Client: The target is a DUF1508 domain-containing protein from Aquimarina, possibly just one domain of it.

Target: MFYIEKDQNDNYVFHLKSDDKHTIASSKPYSDLSAINKEIDYVAQNTNLDRIYERKTTKNGQFYFNILDQELQTAAASQLYNSKAGLENGIKAAKEFAKQHQIKKVF

Starting minibinder, 74 residues: GPGFDGEPYTLEQFKARVRAALREAGADPAAIEALLRNRPDFVRRALKVINNSDFDSEEELDEVIVQLFTPKLQ

Computed backbone of the complex, before any changes:
Amino acid sequence: MFYIEKDQNDNYVFHLKSDDKHTIASSKPYSDLSAINKEIDYVAQNTNLDRIYERKTTKNGQFYFNILDQELQTAAASQLYNSKAGLENGIKAAKEFAKQHQIKKVF
Amino acid sequence: GPGFDGEPYTLEQFKARVRAALREAGADPAAIEALLRNRPDFVRRALKVINNSDFDSEEELDEVIVQLFTPKLQ
């Protein structure tokens, strides 16, 4: 499920969530509602493709993934995981919950 | 490893592969060259994605190239 909210600068941000309390990944800010909706549509339509998930490791040995947009730039970044198994489960959750392509505006 | 041969592509090897795949898919050669000239950053990002992916065949690799690049033509 995708939640769209406004940040403190009146930009739009989406959160891909597994439920109301748990965020899988959060987007960069967008100044335009049409732009963020197009991004959500792209992610939802391509969520089953492993190539949109870029696996990363932090300096502290934690793991995260980026979701890539149509320009192959970062559209969203995941929470941090302490294990590779957690990372892979996070990607699996992103695929599951983005596939439903439901949007909730909270602004 | 990237592609069927297992070795990472260089930028010029990748551009050559992109030309071949898009020509085979029916794209106009002039549009292909314009894309490669005008979108160097996208080409480099696509190269990174391809080099970090595994493919079961050259056909699968070419299908992904066509999928990534066809929307960028003109």

Where is the site?

Consultant: The binder's third and fourth helices meet the target's Q70–Q73 loop, helical R51 and strand residue E54. Every structure and binding outcome here comes from computation rather than experiment.

Client: Describe the change in predicted affinity from R45N with Q67E.

Consultant: Predicted affinity falls. Binder R45, in helix 3, salt-bridges target E71, hydrogen-bonds to its backbone and lies against L72 and Q73. Binder Q67, in helix 4, hydrogen-bonds to target R51. The candidate has no reliable pose, perhaps because short, neutral asparagine cannot replace arginine.

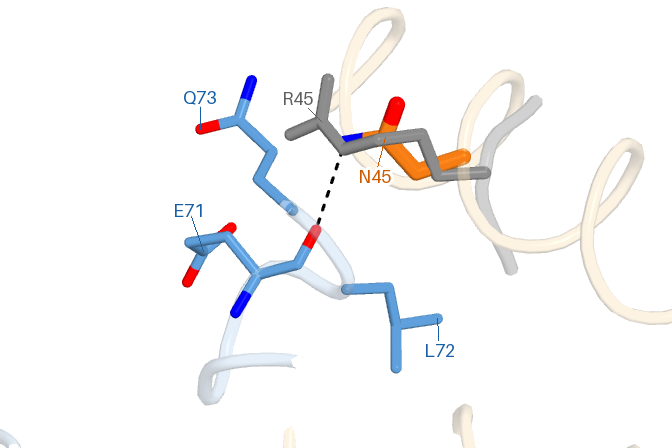
R45N beside target E71, L72 and Q73, with the old side chain gray, the new orange and target residues blue. Throughout, dashed lines are the polar contacts of just the one model drawn; the text goes by what most predictions agree on, which may be fewer bonds.

Client: What is the net effect of R45M, V49I and L68I?

Consultant: A large predicted loss, with no dependable placement. Methionine lacks the charge for the bridge to target E71. The other mutations reshape binder V49 and L68, which both touch target L72, so the cause is unresolved.

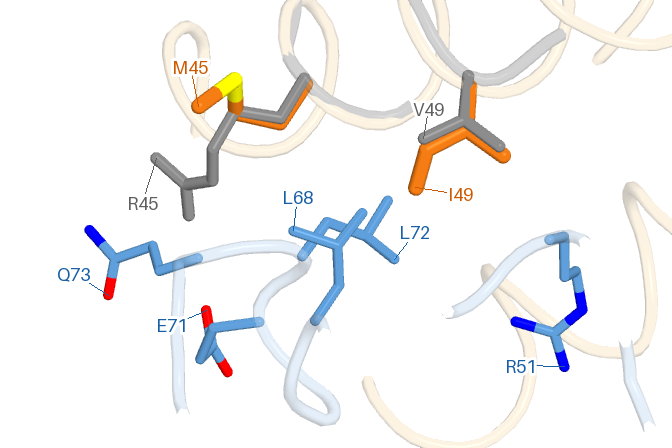
R45M and V49I overlaid on the earlier pose, near target R51, E71 and L72.

Client: How does F42L, R45Y and A46Q compare with the incumbent, our best design so far?

Consultant: It falls far short in the predictions, and its position is uncertain. Helix 3 gives up the F42 ring resting on target E71 and L72, along with R45's charge. Glutamine may also crowd a spot where alanine just grazes L72.

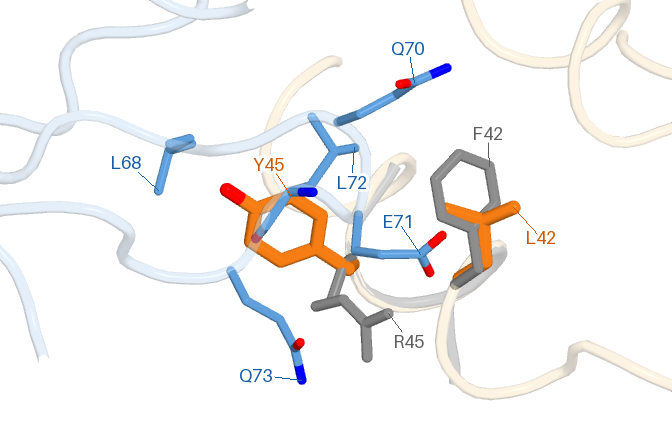
R45Y and F42L overlaid on the earlier pose, near target E71, L72 and Q73.

Client: What do K48R and L68I do to affinity?

Consultant: They raise predicted affinity, making this the incumbent. Binder R48 keeps lysine's salt bridge to target E54 without its close approach to positive K56, which may ease repulsion. Binder I68 still rests on target R51 but leaves L72. Either mutation could be responsible.

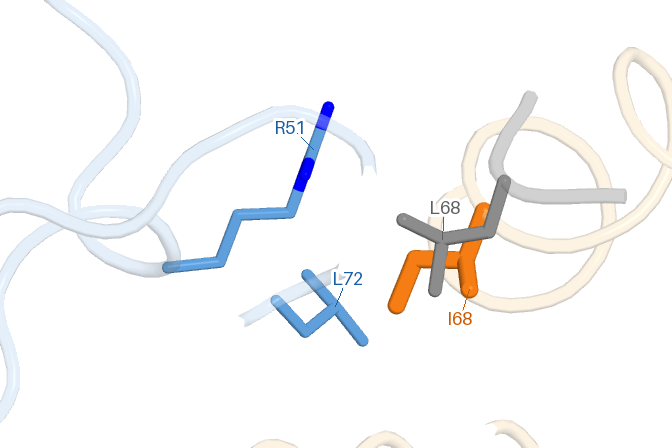
L68I beside target R51 and L72.

Client: Describe the change from R48I with I68V.

Consultant: Predicted affinity drops sharply, and no clear pose emerges. Isoleucine cannot salt-bridge target E54, and valine offers one carbon less to cover target R51. Both losses may matter.

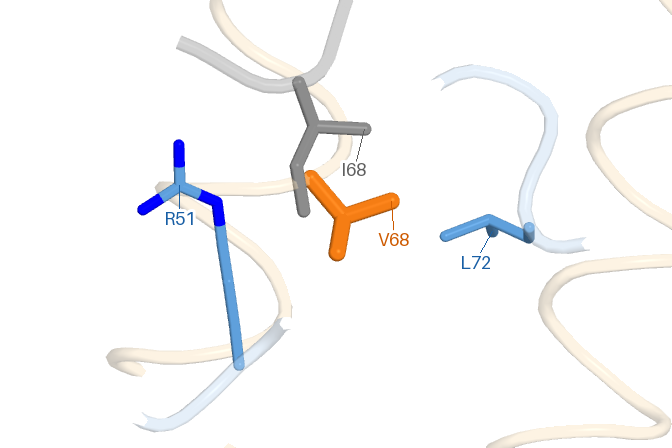
I68V beside target R51 and L72.

Client: What is the net effect of F42V, R45G and I68H?

Consultant: A large loss in modelled binding, without a trustworthy pose. Valine and glycine strip away much of the surface facing target E71 and L72, and glycine can loosen a helix. Histidine puts a polar ring where isoleucine meets target R51.

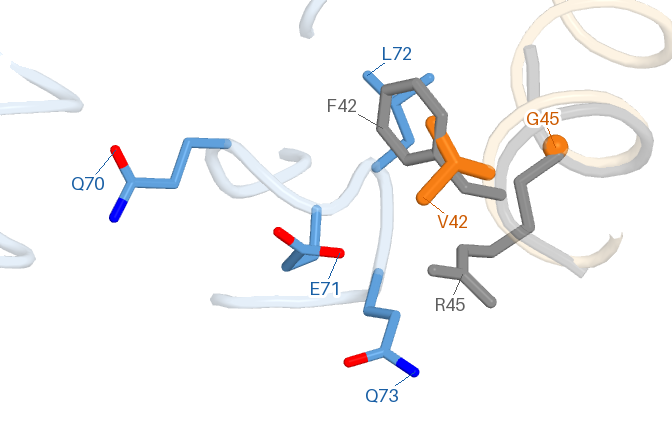
R45G and F42V overlaid on the earlier pose, near target Q70–Q73.

Client: How does F42K with R45L compare?

Consultant: It is predicted to trail the incumbent badly, with no settled placement. Exchanging the charged and hydrophobic roles at these positions apparently fails to reproduce the hold on target E71 and L72, suggesting that geometry matters alongside composition.

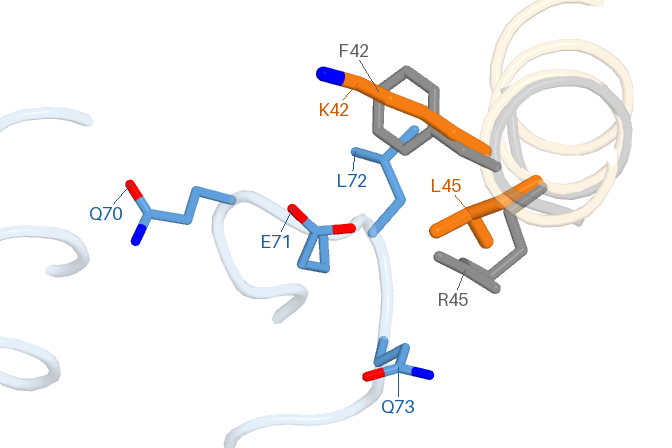
R45L and F42K overlaid on the earlier pose, near target Q70–Q73.

Client: What do R45M and V64E do?

Consultant: They lower predicted affinity greatly, leaving the pose in doubt. Methionine has length but cannot make arginine's side-chain bonds to target E71. Binder V64, in helix 4, only brushes target R51, and offering an acid there evidently does not compensate.

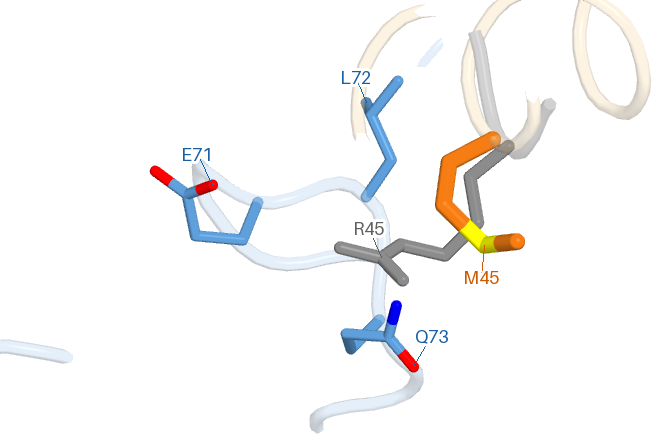
R45M beside target E71, L72 and Q73.

Client: Describe the change from F42I with K72L.

Consultant: Predicted affinity falls steeply, with no convincing pose. Binder K72, in helix 4, salt-bridges target E71 and hydrogen-bonds to the Q70 backbone; leucine's side chain can do neither. Isoleucine also lacks F42's broad ring, so both mutations disturb the same target loop.

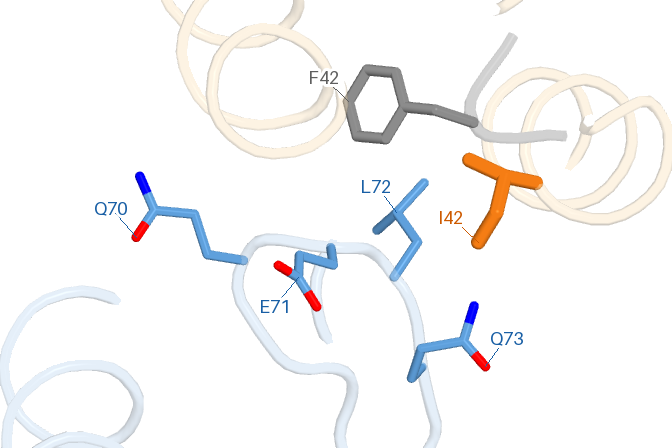
F42I beside target Q70–Q73.

Client: What is the net effect of N52R and K72M?

Consultant: A net gain in predicted binding, and both carry forward. Binder position 52, in helix 3, goes from no lasting contact to lying against target E54. M72 trades lysine's polar bonds for packing on target Q70 and E71. Those bonds therefore seem dispensable here, though neither mutation can be credited alone.

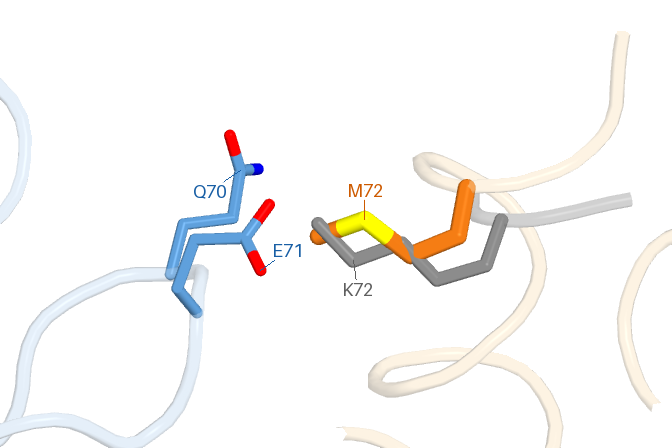
K72M beside target Q70 and E71.

Client: How does R39P, R45V and R52D compare?

Consultant: Its computed affinity is far below the incumbent's, and its placement is unreliable. Binder loop residue R39 and R45 both salt-bridge target E71, and both charges disappear. Aspartate also puts an acid where R52 meets acidic E54, plausibly adding repulsion.

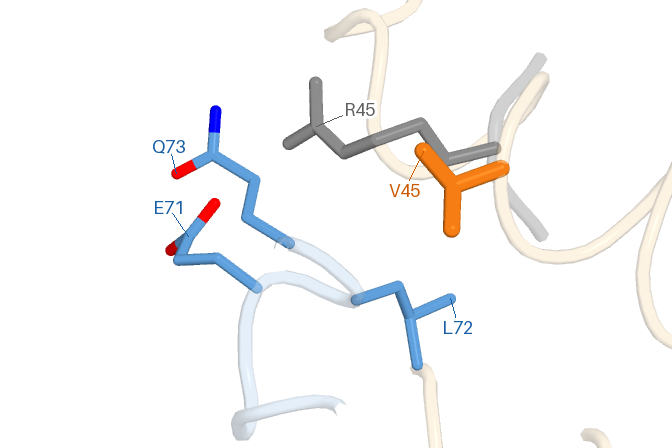
R45V overlaid on the earlier pose, near target E71, L72 and Q73.

Client: What do A46R, V49N and R52K do?

Consultant: They lower expected affinity greatly, and no firm pose remains. Binder A46 and V49 lightly touch target L72, with V49 also skimming target R51 and L68. Bulky or polar replacements may suit these leucines poorly. Lysine keeps the charge at 52, but perhaps not arginine's fit against target E54.

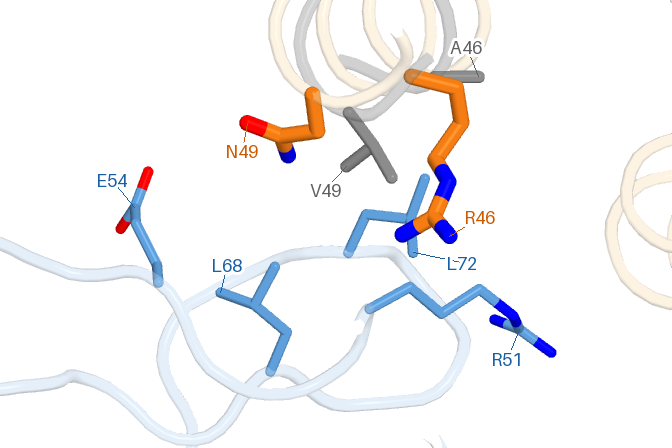
V49N and A46R overlaid on the earlier pose, near target R51, E54, L68 and L72.

Client: Describe the change from G1M, R52D and Q67M.

Consultant: Predicted affinity falls a long way. Binder position 1 stays out of contact, while D52 loses arginine's contact with target E54. M67 packs against target L49 and R51 but gives up glutamine's hydrogen bond to R51. The new packing apparently cannot offset these losses.

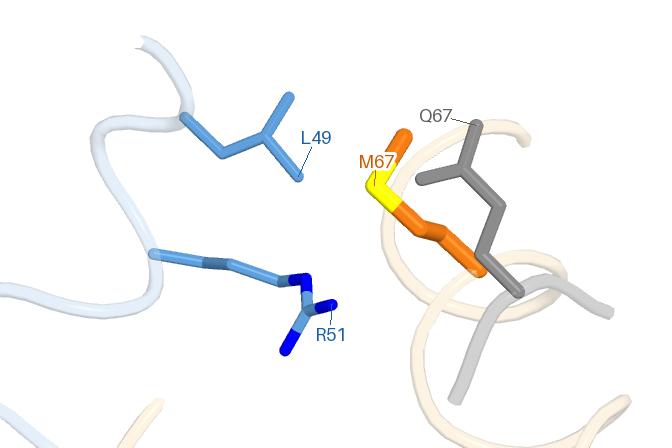
Q67M beside target L49 and R51.

Client: What is the net effect of F42Y, V49Q and R52A?

Consultant: A large predicted loss, with the binder in a different pose. Binder Y42 meets target S26 instead of E71 and L72, Q49 meets target L80, and A52 has no lasting partner. Added polarity near L72 and lost reach toward E54 may disfavor the original arrangement.

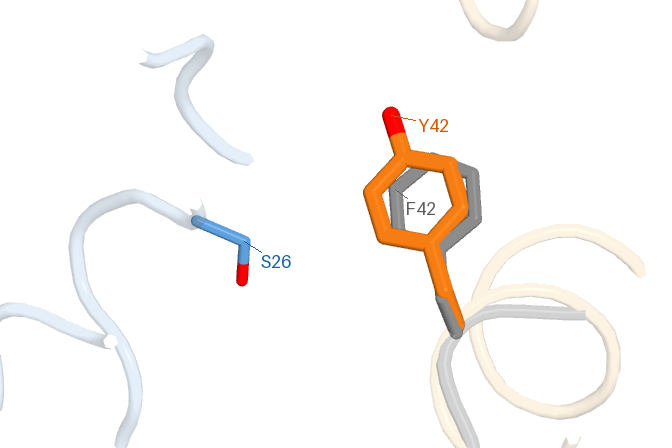
F42Y beside target S26, with the old binder overlaid on the new pose.

Client: How does F42Y, A46M and P71H compare?

Consultant: It falls well short of the incumbent's predicted affinity, with no assured pose. Tyrosine's hydroxyl and methionine's bulk may crowd target L72, while histidine replaces the compact helix 4 proline resting on target Q70. Their effects cannot be separated.

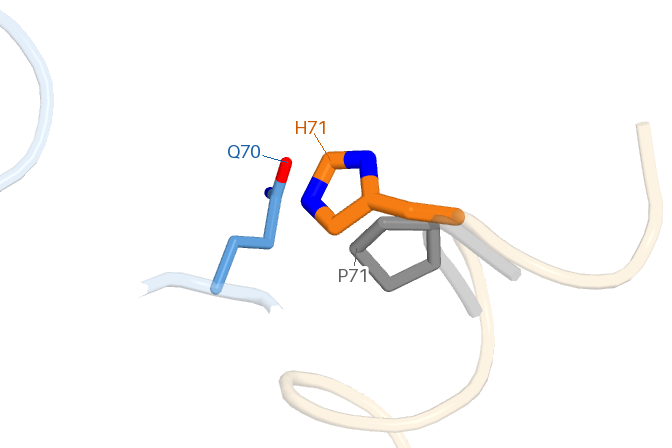
P71H overlaid on the earlier pose, near target Q70.

Client: What do F4L, S53L and Q67E do?

Consultant: They raise predicted affinity, and all are kept. Binder L53, in a loop, packs on target R51, where serine has no stable contact. E67 replaces a hydrogen bond with a salt bridge to R51 and also rests against target L49. Position 4 stays out of contact. Leucine and glutamate plausibly suit arginine's hydrocarbon stem and charged tip, which hints that the earlier loss with Q67E stems from R45N.

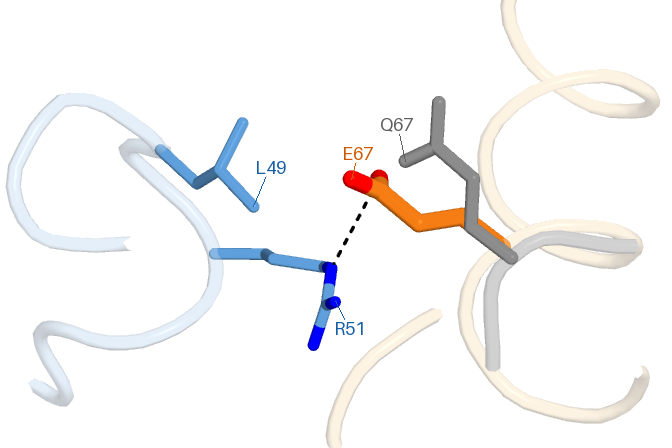
Q67E beside target L49 and R51.

Client: Which design is best overall?

Consultant: That last candidate, carrying F4L, K48R, N52R, S53L, Q67E, L68I and K72M. It is predicted to bind far better than the start, with a confidently modelled interface.

Final sequence: GPGLDGEPYTLEQFKARVRAALREAGADPAAIEALLRNRPDFVRRALRVINRLDFDSEEELDEVIVEIFTPMLQ

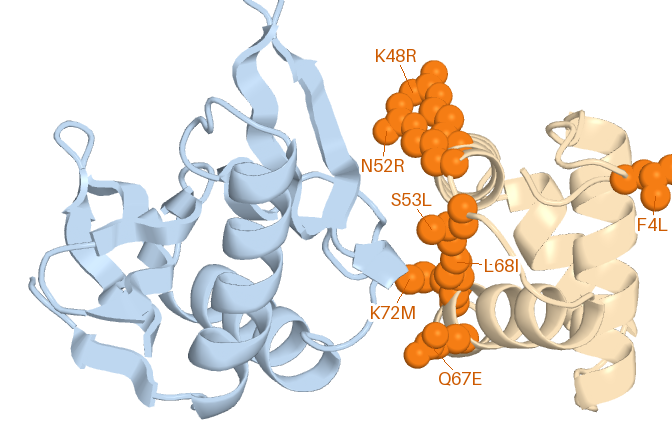
The final complex, target pale blue and binder pale orange, with side chains that differ from the start as orange spheres.

Client: What does this target want from a binder?

Consultant: At the target's Q70–Q73 loop, the predictions favor arginines at binder 39 and 45 pairing with E71, phenylalanine at 42 covering E71 and L72, and methionine at 72 against Q70. Around target R51, they favor hydrophobic L53 and I68 plus acidic E67. Near target E54 they favor R52; R48 is retained too, though its salt bridge is not among the final contacts.

They disfavor replacing binder F42 or R45, an acid at 52, and bulky or polar residues at 46 and 49. Every candidate changes several positions, so these preferences are inferred from combinations.